# Designing a minibinder for an arginine-rich site on a cupin

How does a small protein settle onto a surface where nonpolar side chains lie among arginines? Each arginine offers a positive charge, hydrogen-bond donors and a hydrocarbon stem, and a binder has to accommodate them along with their greasy neighbours. That was the problem posed by a patch of strands and loops on a bacterial quercetin dioxygenase-like cupin family protein.

Target sequence: MRPNQYGMLQSTLVAMTLLAVPAVGQAQTIVKYNAIVAKPGPAATFTGRVTVRRLTSATPPGQAGTALVTFAPGARSNWHTHPAGQTLHVMRGCGWTQEWGGPVALICRGDTVYVKPGVRHWHGSTTTTGMSHLAISETLDGKNVNWLEPVTDTQFKGPRR

The starting design was a 63-residue minibinder that met the site with two helices: MTKDELFEKLFDPVEVEASRLAESPVEASGGKISIPEFEKHAKEVGKEAQAIKKEIKKLVDAL

In silico complex, binder last:
Amino acid sequence: MRPNQYGMLQSTLVAMTLLAVPAVGQAQTIVKYNAIVAKPGPAATFTGRVTVRRLTSATPPGQAGTALVTFAPGARSNWHTHPAGQTLHVMRGCGWTQEWGGPVALICRGDTVYVKPGVRHWHGSTTTTGMSHLAISETLDGKNVNWLEPVTDTQFKGPRR
Amino acid sequence: MTKDELFEKLFDPVEVEASRLAESPVEASGGKISIPEFEKHAKEVGKEAQAIKKEIKKLVDAL
Repeated sequence: MRPNQYGMLQSTLVAMTLLAVPAVGQAQTIVKYNAIVAKPGPAATFTGRVTVRRLTSATPPGQAGTALVTFAPGARSNWHTHPAGQTLHVMRGCGWTQEWGGPVALICRGDTVYVKPGVRHWHGSTTTTGMSHLAISETLDGKNVNWLEPVTDTQFKGPRR
Repeated sequence: MTKDELFEKLFDPVEVEASRLAESPVEASGGKISIPEFEKHAKEVGKEAQAIKKEIKKLVDAL
């Protein structure tokens, strides 16, 4: 008769693993308006006096960047494309926008413009008054925008009636 | 600050207000204003803003 082998039980230490729950949520990022440096729009990509305030940059996994762009009278972007499209929302004033081969359109405060990926377009103020818009665009394969030629004074005209 | 910086500080609110005045009849019409009517209004606003710009420039240059 063999002795009971129960001595090998088996006070298995149940290691109570306290999983450290990470602190709930990182604080949101608040970009204060007075902390944003307004920069001149580059003369290579804008005509006239343009001011750019970058609000947010694409931060993976998100791809969207945002900027507030202000155009003095007569100012406008070059022709350009966005590989993932562009949304504009007019914050103040009225301006003009045009897709290549299309008519110039008037846009004013509260209007939203969506330009499809790869479509050549431009936007800016009118000849007589300024405009500000929010620009929303996404980075695709490391690219956000493809800048083309300036909009000439002959092209920079208001909508036909 | 430089005279150019002073001029920009004094004129910036005028340019902002001119842009707001240009948009107001568009908002009031619910976006239904005609293009000729908008252009006439925007030209009048721009002309007034330009006149103010010239006066500010004259005063700043006199400093």

All structures here were modelled, so every effect on binding should be read as a prediction rather than a measurement. Each mutant carried substitutions in the incumbent, the best binder up to that point.

## Mutant 1

Ala22 to Ser, Glu27 to Leu and Phe38 to Leu were together predicted to weaken binding. In the incumbent, Ala22 rested against target Thr129, Glu27 formed a salt bridge with target Arg109, and Phe38 covered target Cys94, Leu106 and Thr126. The mutant could not be placed reliably, so the cost of shrinking that aromatic side chain remained a guess.

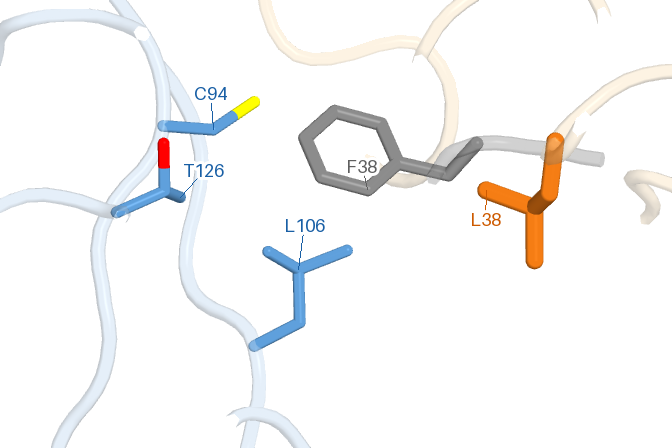
Phe38 to Leu, overlaid on the earlier pose, with the old side chain gray, the new one orange, and target Cys94, Leu106 and Thr126 blue. Here and below, any dashes link polar atoms that lie close in one sampled model; some don't hold up in repeat predictions, and the text doesn't count them.

## Mutant 2

With Arg20 to Asp, Glu23 to Asn and Glu27 to Trp, predicted binding was reduced. Arg20 had lain against target Arg92, both glutamates had paired with target Arg109, and Glu23 had also hydrogen-bonded to the backbone of target Gly93. No dependable pose emerged to show which change mattered.

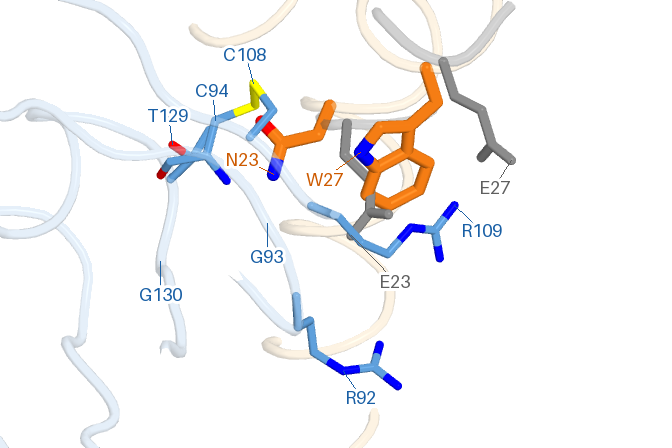
Glu23 to Asn and Glu27 to Trp, near target Arg92, Gly93 and Arg109.

## Mutant 3

Phe11 to Leu and Ala49 to Leu were predicted to strengthen binding greatly, and this mutant became the incumbent. Neither original residue had touched the target consistently. Leu11 now grazed target Arg49, while Leu49 brushed target Pro73 and Thr128. Such light contacts hardly explained the gain; better packing between the binder's helices was one possibility.

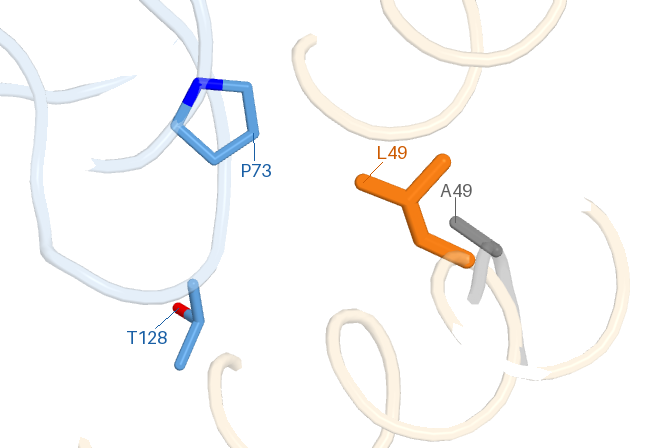
Ala49 to Leu, beside target Pro73 and Thr128.

## Mutant 4

Val16 to Arg, Glu17 to Arg and Glu39 to Arg were expected to reduce affinity sharply. Val16 had leaned on target Arg92 and Glu39 had paired with target Arg161, whereas Glu17 had no regular partner. The mutant found no convincing pose, plausibly because so much added positive charge repelled the site's arginines.

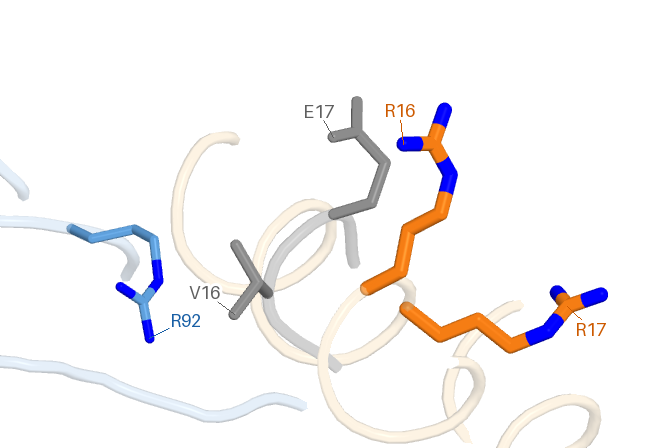
Val16 to Arg and Glu17 to Arg, overlaid on the earlier pose, with target Arg92.

## Mutant 5

Glu27 to Lys improved predicted binding and was carried forward. The salt bridge to target Arg109 gave way to simple packing against that arginine. Meanwhile, on the binder's second helix, Ile35 exchanged target Pro159 for Trp96 and Arg160, and Phe38 also reached Trp96. The lysine may have allowed a seating whose extra packing outweighed the lost ion pair.

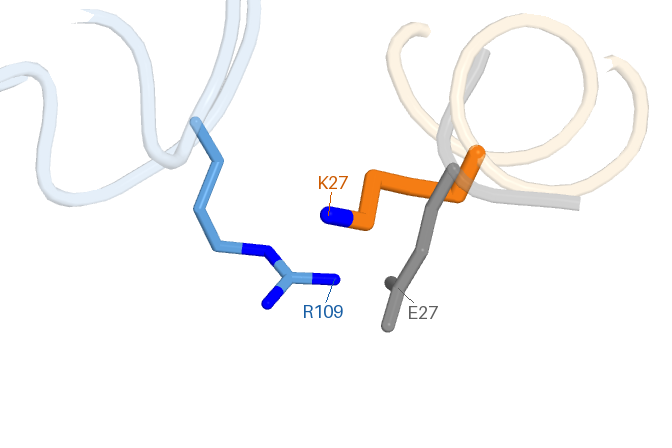
Glu27 to Lys, beside target Arg109.

## Mutant 6

Predicted binding fell steeply with Glu23 to Thr and Ala42 to Gln. Glu23 had linked target Gly93 and Arg109, and the backbone of Ala42 had hydrogen-bonded to target Thr128. Threonine may have been too short and glutamine too bulky, but the pose was too uncertain to tell.

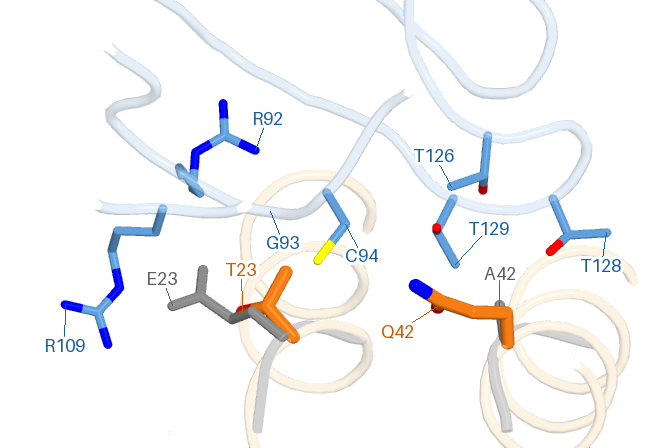
Glu23 to Thr and Ala42 to Gln, overlaid on the earlier pose, near target Gly93, Arg109 and Thr128.

## Mutant 7

Val16 to Asp, Val26 to Leu and Gly46 to Asn were predicted to weaken binding severely. The valines had rested on target Arg92 and Cys108, respectively, while Gly46 skimmed target Thr128 and Thr129. Larger side chains at 26 and 46 might have crowded the interface, though no trustworthy placement confirmed this.

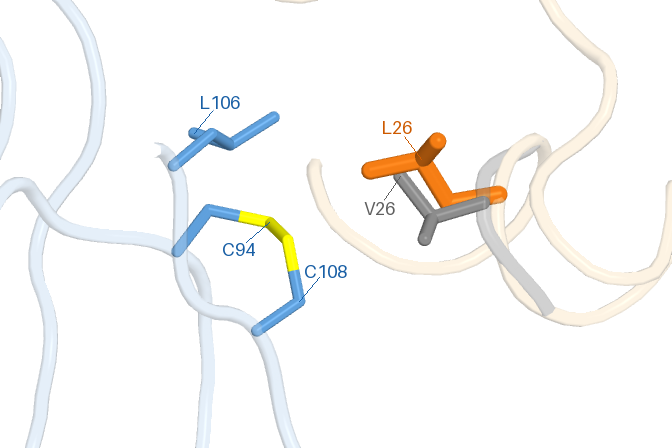
Val26 to Leu, with target Cys94, Leu106 and Cys108.

## Mutant 8

Lys27 to Arg left predicted binding essentially unchanged, so lysine stayed. The arginine kept the packing against target Arg109 and added a hydrogen bond to its backbone, but brought like charges close together. Those effects may have cancelled.

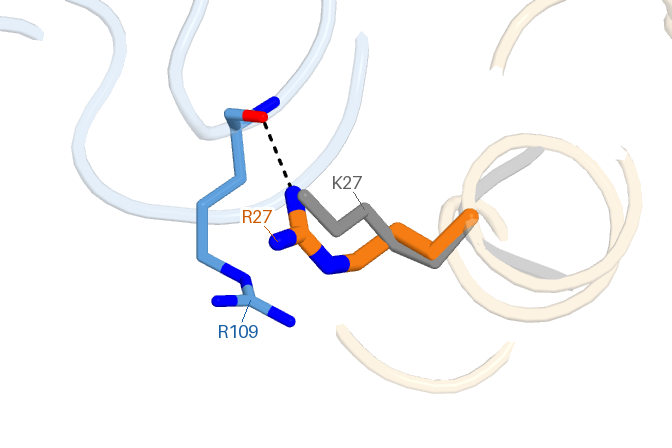
Lys27 to Arg, beside target Arg109.

## Mutant 9

A large loss of affinity was expected from Leu11 to Ile, Val16 to Leu and Val26 to Glu. All three positions kept their partners, but Glu26 put a negative charge near target Asp111. Binder Ser19 lost its hydrogen bond to target Arg92, and Ile35 slipped from target Trp96 and Arg160 to Pro159. Repulsion and these losses probably outweighed a new contact between binder Glu15 and target Pro73.

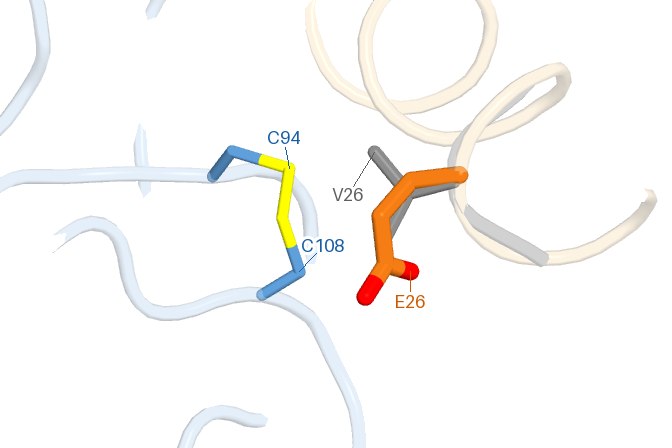
Val26 to Glu, with target Cys94 and Cys108.

## Mutant 10

Val16 to Ile with Lys27 to Glu reduced predicted binding. Isoleucine met target Arg92 as valine had, and Glu27 restored the salt bridge to target Arg109. However, binder Ile35 and Phe38 both left target Trp96. This reversal of mutant 5 pointed to position 27, without clearing the isoleucine.

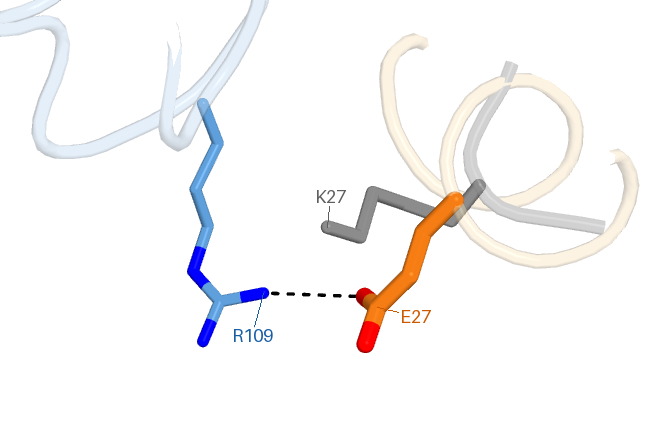
Lys27 to Glu, beside target Arg109.

## Mutant 11

Phe38 to Tyr, Glu39 to Phe and Lys43 to Glu were predicted to weaken binding greatly. The binder shifted: Tyr38 lacked phenylalanine's contacts with target Trp96 and Thr126, and Ile35 lost target Trp96, Leu106 and Arg160. Glu39 had touched Trp96 and paired with Arg160, whereas Phe39 lay against target Gly158, Pro159 and Arg161. A new salt bridge from Glu43 to Arg161 apparently could not compensate.

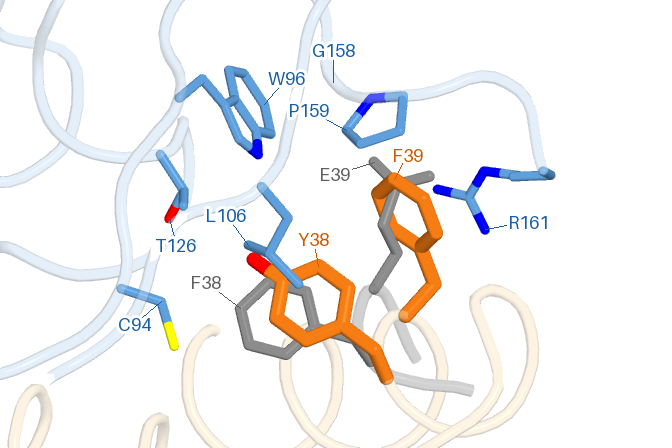
Phe38 to Tyr and Glu39 to Phe, near target Cys94, Trp96, Leu106 and Pro159.

## Mutant 12

Lys27 to Asp was expected to reduce affinity. Like glutamate, aspartate paired with target Arg109, while binder Ile35 and Phe38 lost target Trp96. Two acids of different length behaving alike suggested that charge mattered more than reach.

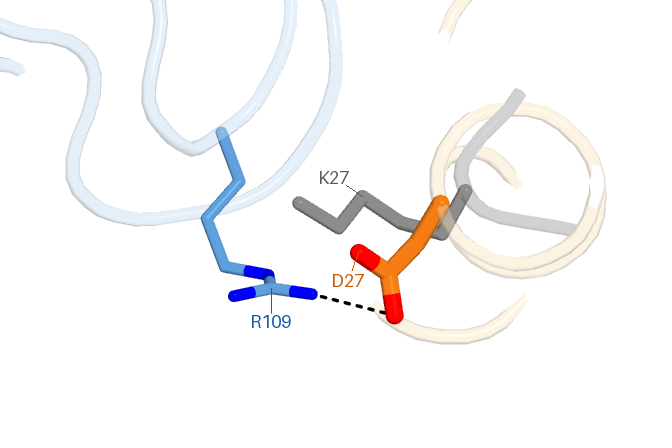
Lys27 to Asp, beside target Arg109.

## Mutant 13

With Glu39 to Arg and Gly46 to Ala, predicted binding was much reduced. The acid that had paired with target Arg160 became a like charge, and a methyl group was added where glycine had approached target Thr128 and Thr129. Either could have hurt, and the mutant's placement was unresolved.

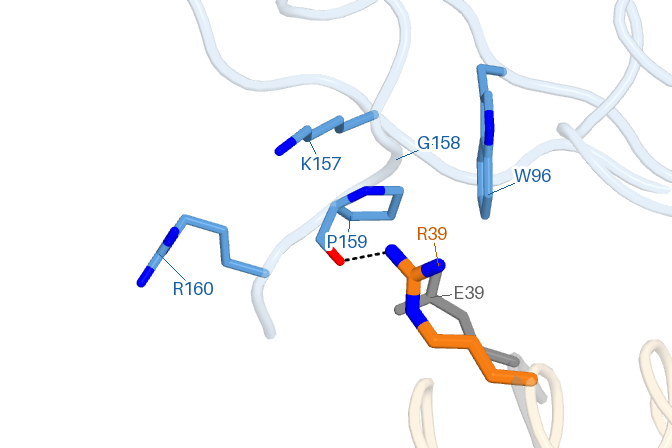
Glu39 to Arg, near target Trp96, Pro159 and Arg160.

## Mutant 14

Ser24 to Glu, Glu37 to Asp and Gln50 to Glu were expected to enhance affinity, and all three joined the incumbent. None of these positions made lasting target contact before or after, so contacts offered no explanation. The added negative charge may have attracted the site's arginines from a distance.

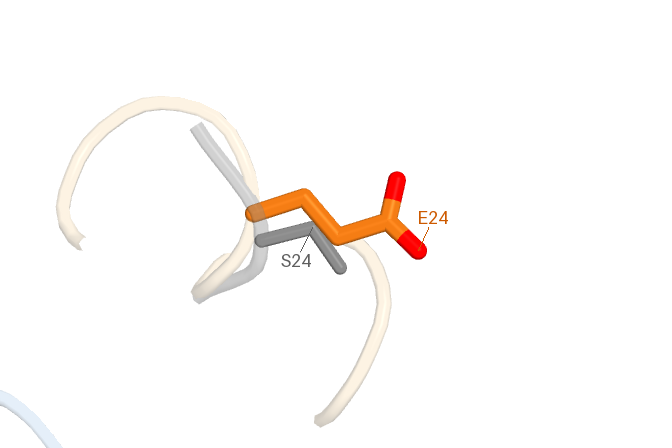
Ser24 to Glu, with no target residue close enough to draw.

## Mutant 15

Glu23 to Leu alone was predicted to weaken binding drastically. Leucine could supply neither the hydrogen bond to the backbone of target Gly93 nor the salt bridge to target Arg109, and no reliable pose remained. This suggested that Glu23 served as a polar anchor.

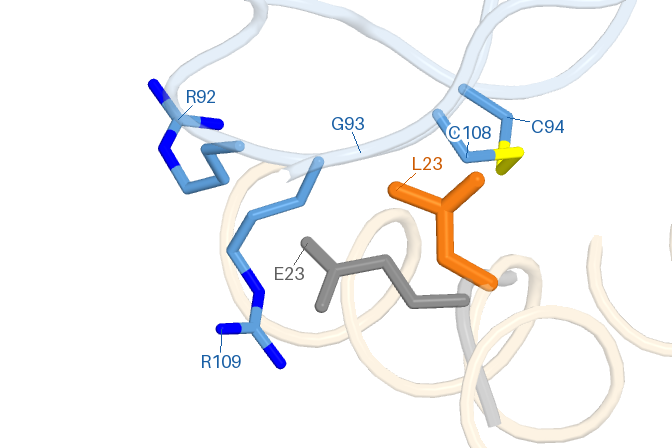
Glu23 to Leu, overlaid on the earlier pose, near target Gly93 and Arg109.

## Mutant 16

Ala18 to Met, Lys27 to Asn and Glu39 to Tyr greatly reduced predicted binding. Met18 lost alanine's faint contact with target Thr129, and Asn27 only grazed target Arg109. Tyr39 still touched target Trp96 but traded the salt bridge with target Arg160 for a hydrogen bond to the backbone of target Pro159. Binder Ile35 and Phe38 again left Trp96, which probably contributed.

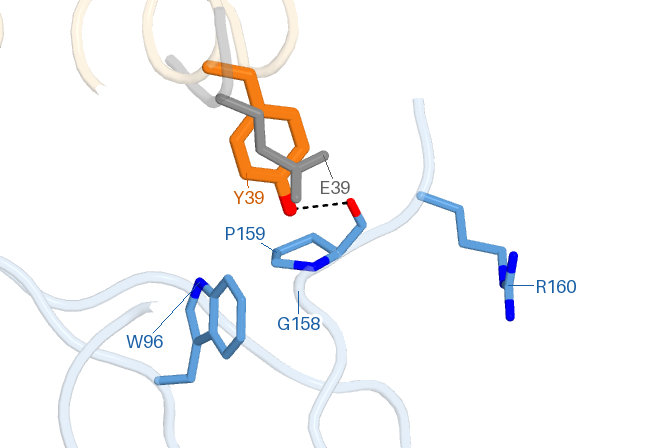
Glu39 to Tyr, with target Trp96, Gly158, Pro159 and Arg160.

## Mutant 17

Ser19 to Arg and Lys27 to Val were expected to reduce affinity severely. Ser19 had hydrogen-bonded to target Arg92 while fitting against target Gly130, and Lys27 had sat near target Arg109. A bulky cation beside Arg92 was a plausible liability, but without a credible pose neither substitution could be singled out.

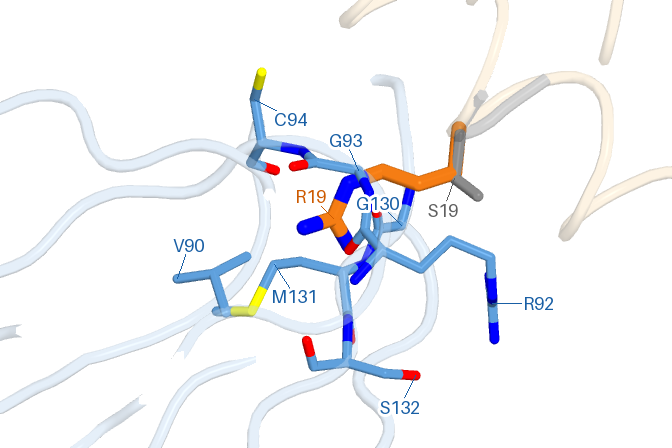
Ser19 to Arg, overlaid on the earlier pose, near target Arg92, Gly93 and Gly130.

## Mutant 18

Lys27 to Glu, now on its own, was predicted to weaken binding. Attraction to target Arg109 replaced the nearby like charge, yet binder Ile35 lost target Trp96 and Arg160, and Phe38 lost Trp96 too. Regained contacts with target Pro159 and Arg161 seemed a poor exchange.

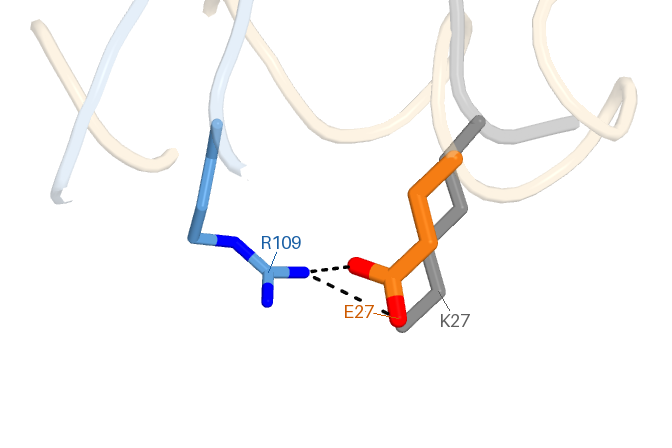
Lys27 to Glu, with target Arg109.

## Mutant 19

Predicted binding was reduced by Ser19 to Glu. Serine's hydrogen bond to target Arg92 became a salt bridge, with added packing against target Gly93, but binder Arg20 lost its contact with Arg92. Fitting a larger, charged group here may have cost more than the ion pair returned.

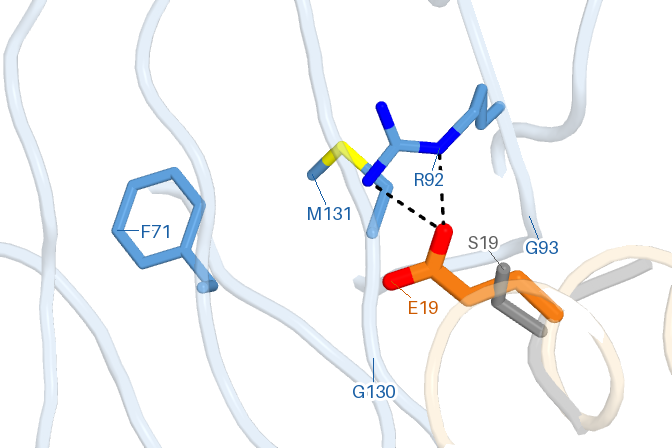
Ser19 to Glu, near target Arg92, Gly93 and Gly130.

## The final design and what the target wanted

The best design was mutant 14: MTKDELFEKLLDPVEVEASRLAEEPVKASGGKISIPDFEKHAKEVGKELEAIKKEIKKLVDAL

It carried Phe11 to Leu, Ser24 to Glu, Glu27 to Lys, Glu37 to Asp, Ala49 to Leu and Gln50 to Glu. Its interface was modelled with confidence, and its predicted binding far exceeded that of the starting design.

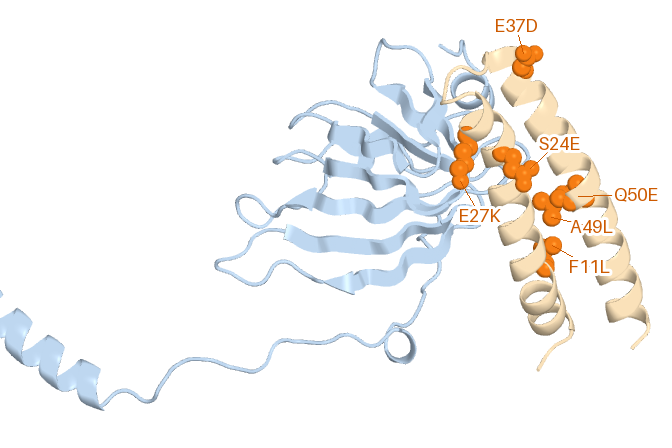
The final complex, with the target pale blue, the binder pale orange and the substituted side chains as orange spheres.

On the binder's first helix, the predictions favored Glu23 for target Gly93 and Arg109, and a small, polar Ser19 for target Arg92. Glu15 paired with target Arg49, while compact Val16, Ala22 and Val26 met target Arg92, Thr129 and Cys108. Position 27 did best with lysine or arginine.

On the second helix, the favored designs placed hydrophobic Ile35 and Phe38 over target Trp96 and Leu106, acidic Glu39 against target Arg160, and small Ala42 and Val45 beside target Thr128 and Thr129. At the margins, the two leucines helped as a pair, and the three acidic substitutions as a group.

The predictions argued against replacing Glu23, putting acids at 19 or 27, and combinations that removed Glu39 or crowded arginines around target Arg92. Above all, they favored judging a salt bridge by what happened to the packing elsewhere.